# Editing a nanobody against a DUF4143 domain-containing protein

A glutamate on a helix of the target, a DUF4143 domain-containing protein, marked the site where the starting nanobody sat. Nonpolar side chains and an arginine lay along the helix, and a nearby loop carried another arginine. All structures and binding outcomes here were computational estimates, and none was measured.

Target sequence: MTEQPLRTGDASSLHMRLSALSNLLGGVRYRYASEEKLHAVMAGLMREAGHAFEHEYRLDQHNRADFWLDGLVIEVKVDGSIGDAMRQVERYIGLPQVRGVLLAGTPSWASTPLLKRPAFHGKPFHMVRLQRQAL

Starting nanobody: QVQLQESGGGLVQPGGSLRLSCAASGSSFTFLSAGWYRQTPGNQRELVATILAGGATKYADSLKGRFTISRENAENTVYLQMNSLKPEDTAIYYCKYRVIGDDGKEYDYWGQGTQVTVSS

Folding the sequences together gives this model.
């Protein structure tokens, strides 16, 4: 990508932020007994890496992001279909305050190459697989 | 409870090298980060180096590339390789782990410290 300094909010900067989050969150194996504890590990990783975020952030009356990072949504999926997950991503992308989305999933479909870096109407989208370590 | 065992300290001449180790044992946990700190009498502990679960590292600027932090996942051990040691590196070195336990809560664990003495 370009070596020029990028401003927060530029599409290239947003892709870089999503890529950094994807590498961070996808680079470890998770130990957890519940989805709540999975979120706690993800929050811990992001906090230790210096990311500012809100957990369970209400975007509007009908939408709540699992994690919100200054315009970026991280949506966590532990089950369900890729189709349902992508419909939810499309809903986030439709919100004016949302500038990009990271879909983080434990199901194997989260590793699908075809969904790694599609752009939704110019808003960056990344997907990462969250691998579980047995308790 | 997680226990940390530091080792590798001692007396060394200026220009020499030491490798500190910090092995974690006890209860299962999810590793978030680890770091090395050092302290001289009458001063606060100062950060030397940190390493994150994903492998990213940070160092105090004053080290000028002389120290390297690394982690061996299979052994739950973090290392500090110290090269080109100077008398001002003389201090007690402490390791710290930050982890998430099976209860989902974050915990800090500290080692008891290992003395590094660089004689002039």

Numbering runs sequentially along each chain and follows no antibody scheme. In the starting model the glutamate, target E48, formed a salt bridge with binder R98 and a hydrogen bond with binder S33. Binder T30 and I100 rested against target V41, binder L32 against target G44, L45 and E48, and binder L52 against target A49. Binder D102 and E106 paired with target R31 and R47, respectively.

## Step 1: S33->Y

The CDR1 edit S33->Y ranked far below the starting design. Serine had hydrogen-bonded to target E48, whereas the tyrosine variant could not be placed reliably. Tyrosine also has a hydroxyl, but its ring was probably too bulky so close to the helix.

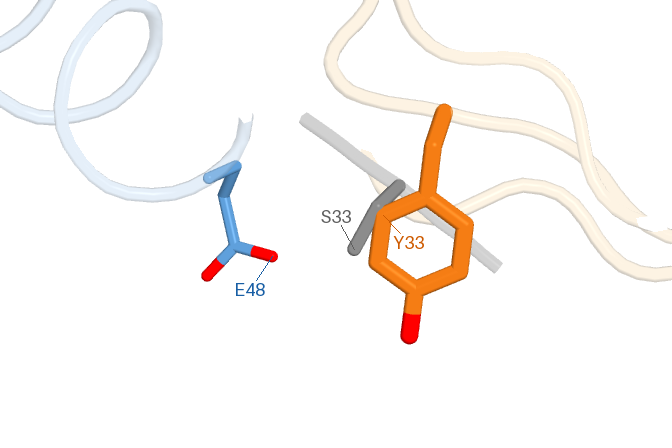
Binder S33->Y beside target E48, with the old side chain gray, the new one orange and the target blue. Only one of the repeated predictions is pictured each time, with dashes for its possible hydrogen bonds; some don't hold up in repeat predictions, and the text doesn't count them.

## Step 2: S28->R

S28->R, also in CDR1, left the prediction about level, and the start remained the running best. Like serine, arginine lay against target R31, and it added a hydrogen bond to the backbone of target A134. Repulsion between the arginines may have cancelled that gain.

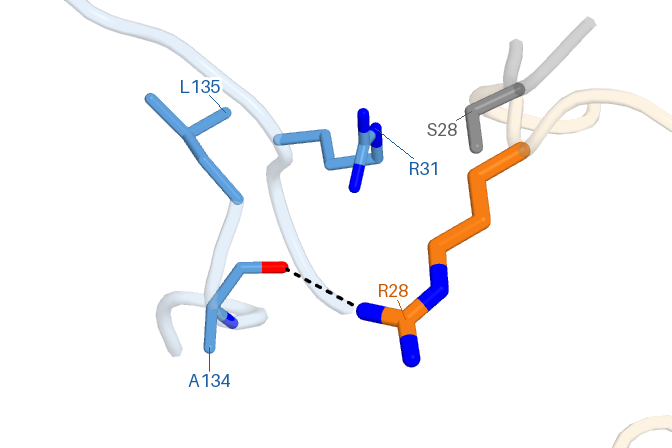
Binder S28->R with target R31, A134 and L135.

## Step 3: A53->Y

In CDR2, A53->Y gave a poorer predicted binder. Alanine had only grazed target V28 and L45, and with tyrosine the model found no dependable arrangement. Such light contact did not necessarily mean there was room for a ring.

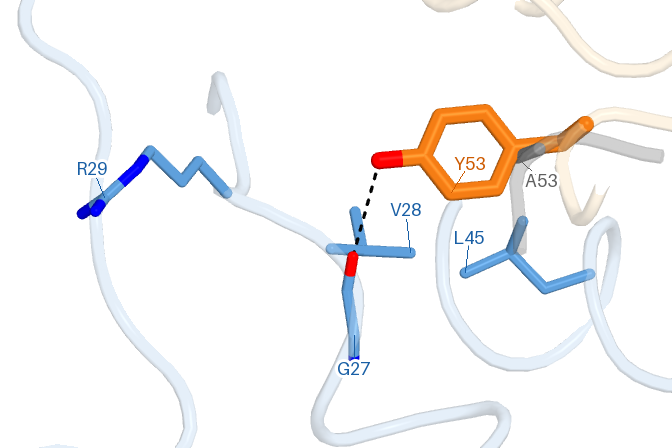
Binder A53->Y with target G27, V28, R29 and L45.

## Step 4: S33->P

S33->P came out far behind in the prediction. The position of the nanobody became uncertain. Proline lacks the hydroxyl that had met target E48, and its ring restricts the backbone, which may have distorted CDR1.

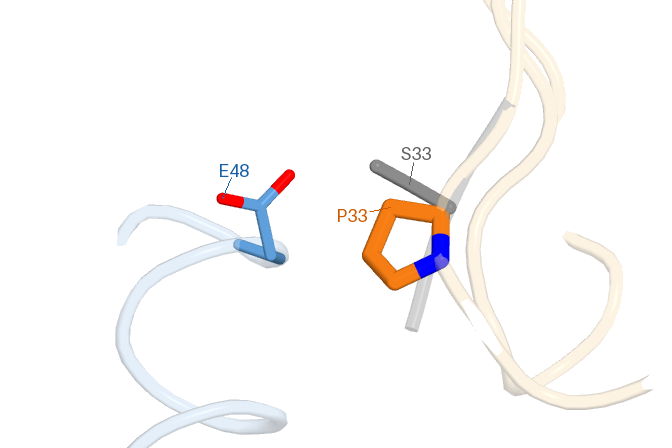
Binder S33->P, laid onto the earlier design's pose, with target E48.

## Step 5: A53->V

The modelled interaction got weaker with A53->V. Valine pressed against target L45, which alanine had merely brushed. Nonpolar contact is often favorable, but a branched side chain here may have crowded CDR2 against the target.

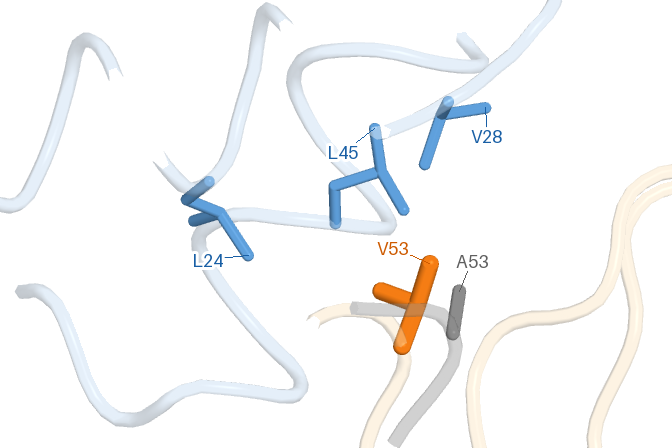
Binder A53->V with target L24, V28 and L45.

## Step 6: A53->F

A53->F ranked far lower than the start, which was still the running best. Alanine's light touch on target V28 and L45 gave way to a complex too uncertain to interpret. Together with the tyrosine and valine results, this suggested that space mattered more here than hydrophobicity.

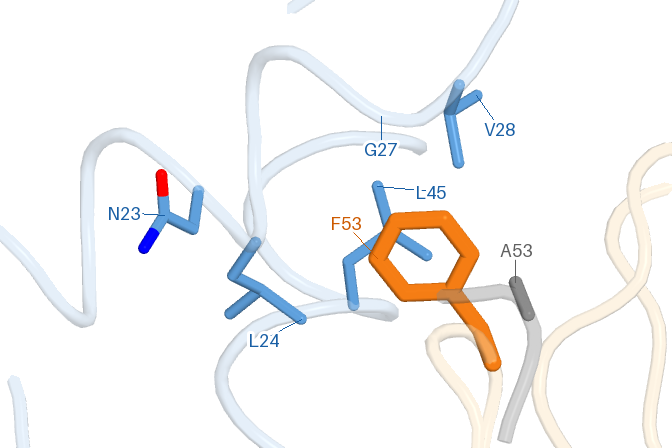
Binder A53->F with target N23, L24, G27, V28 and L45.

## Step 7: I100->V

With I100->V in CDR3, the nanobody was predicted to bind more tightly and became the running best. Both side chains lay against target V41, so the contacts alone did not explain the gain. Valine, one carbon smaller and still nonpolar, may have fitted the helix more comfortably.

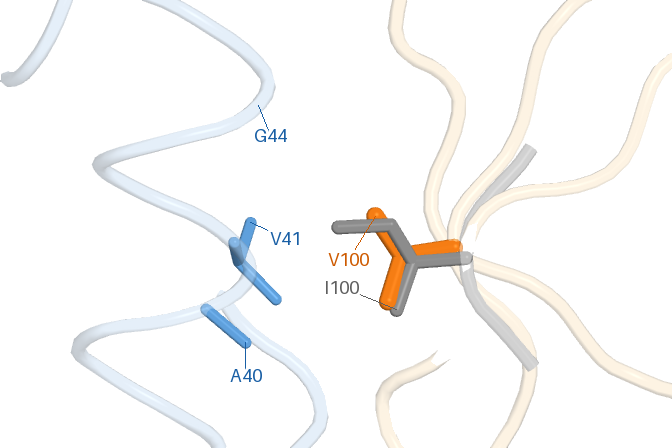
Binder I100->V with target A40, V41 and G44.

## Step 8: A53->D

Added to the new running best, A53->D made a much poorer predicted binder. Alanine had skimmed target G27, V28 and L45, while the aspartate variant had no trustworthy placement. Besides adding bulk, aspartate would have brought a charge into nonpolar surroundings, where shedding water is costly.

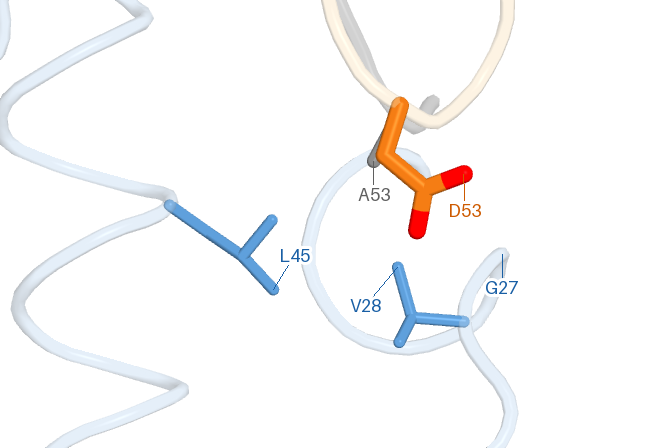
Binder A53->D with target G27, V28 and L45.

## Step 9: R98->H

The CDR3 edit R98->H greatly weakened the modelled interaction. Histidine still touched target E48, but a hydrogen bond replaced arginine's salt bridge. Because histidine is shorter and mostly uncharged at neutral pH, the loss suggested a need for positive charge within reach of the glutamate.

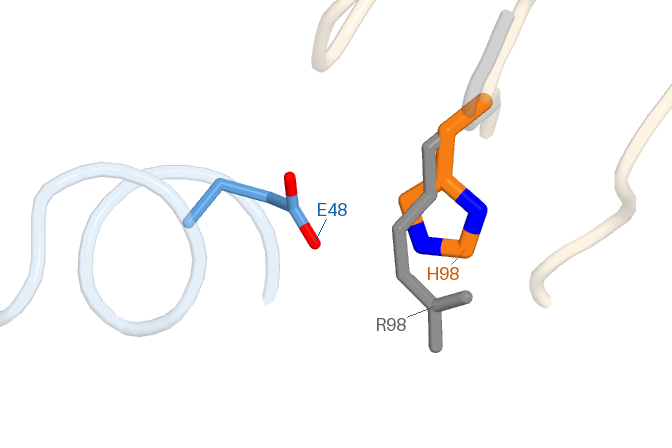
Binder R98->H with target E48.

## Step 10: V100->R

V100->R fell far behind the running best in the prediction. Valine had rested on target V41, and no reliable complex emerged with arginine. A long, charged side chain probably suited this nonpolar patch poorly.

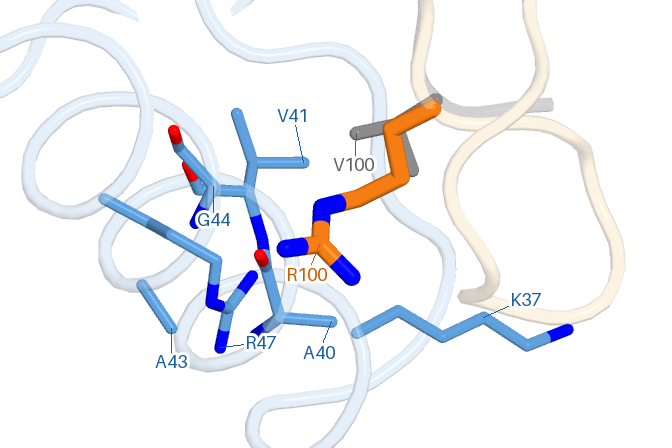
Binder V100->R, laid onto the earlier design's pose, with target K37, A40, V41, A43, G44 and R47.

## Step 11: S33->N

The S33->N variant was predicted to bind more weakly. Asparagine kept the hydrogen bond to target E48, but binder L52 lost its contacts with target E48 and A49. The larger side chain seemed to preserve its own interaction at the expense of neighboring packing.

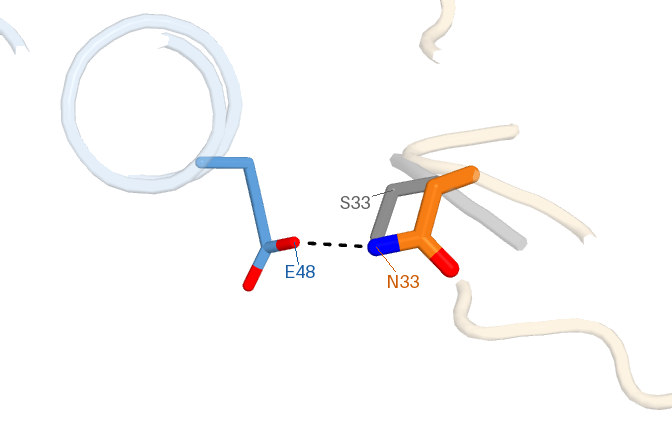
Binder S33->N with target E48.

## Step 12: T30->S

T30->S in CDR1 ranked higher and was carried forward alongside I100->V. Serine retained threonine's contact with target V41 and gained a hydrogen bond to the backbone of target R31. Removing the methyl group may have let the residue turn toward the target loop.

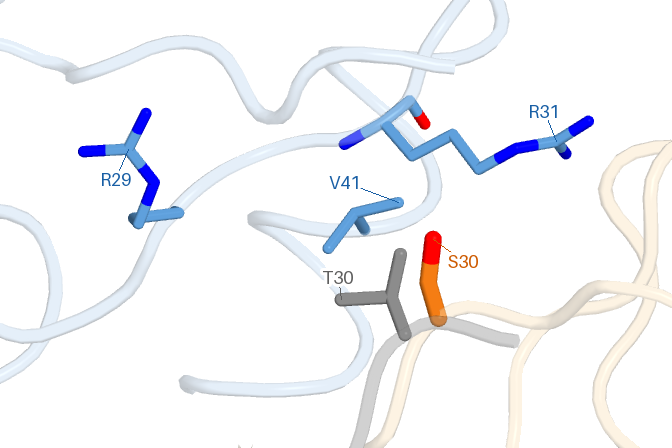
Binder T30->S with target R29, R31 and V41.

## Step 13: S33->A

S33->A made little difference to the ranking and was not kept. Alanine stayed against target E48 without serine's hydrogen bond. That bond therefore appeared dispensable, and the losses with tyrosine, proline and asparagine more likely reflected size or backbone shape.

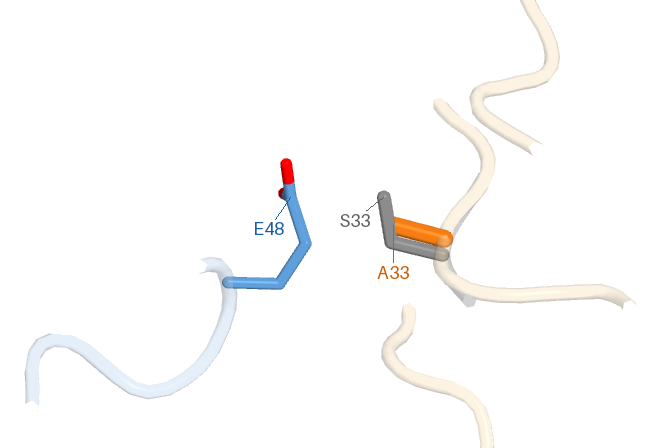
Binder S33->A with target E48.

## Step 14: A53->V

Repeated on the T30->S/I100->V design, A53->V came out far behind in the prediction. Valine now bore on both target V28 and L45, where alanine had made only glancing contact. Crowding was again plausible, although the contacts did not establish why the loss was larger this time.

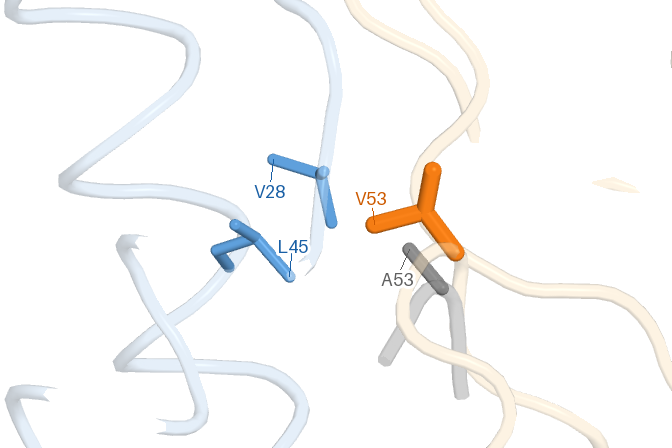
Binder A53->V with target V28 and L45.

## Step 15: S30->N

S30->N strengthened the modelled interaction and gave a new running best. Asparagine preserved the hydrogen bond to the backbone of target R31 and the contact with target V41, and it also lay against R31. Its longer polar side chain appeared to span the target's loop and helix more fully.

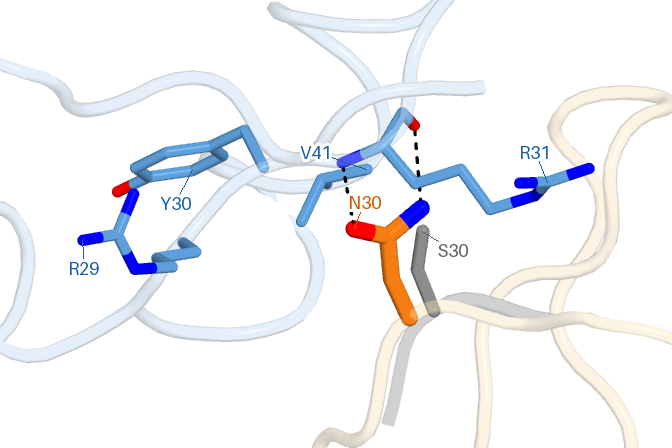
Binder S30->N with target R29, Y30, R31 and V41.

## The final design: T30->N/I100->V

The best design overall carried T30->N/I100->V. It ranked far above the start, and its interface was predicted with confidence.

Final nanobody: QVQLQESGGGLVQPGGSLRLSCAASGSSFNFLSAGWYRQTPGNQRELVATILAGGATKYADSLKGRFTISRENAENTVYLQMNSLKPEDTAIYYCKYRVVGDDGKEYDYWGQGTQVTVSS

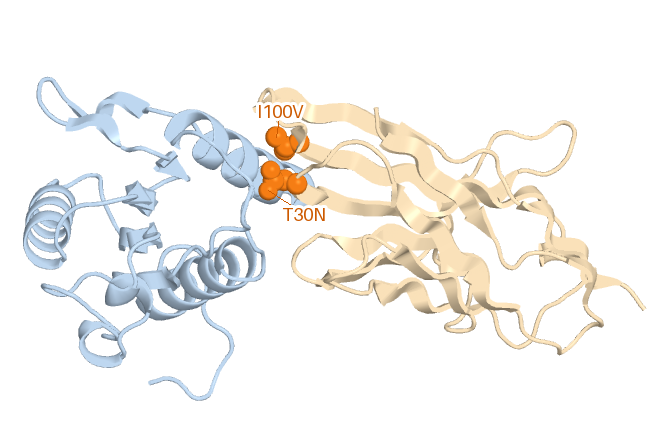
The whole final complex, with the target pale blue, the binder pale orange and the side chains from T30->N/I100->V as orange spheres.

## What this target wants from a binder

At target E48, the predictions favored arginine at binder position 98 and a small residue, serine or alanine, at 33. Around target V41, they favored compact, nonpolar valine at binder position 100 and a polar residue at 30 that could hydrogen-bond to the backbone of target R31, with asparagine the best of those tried. At binder position 53, alanine outranked every replacement.

The final model also kept binder L32 and L52 against the helix, and the salt bridges from binder D102 and E106 to target R31 and R47, although no edit tested them. Binder position 28 accepted arginine without benefit.

The predictions disfavored larger side chains at binder positions 33 and 53, proline at 33, histidine at 98 and arginine at 100. They favored modest adjustments of fit around target V41, with the salt bridge to target E48 left intact.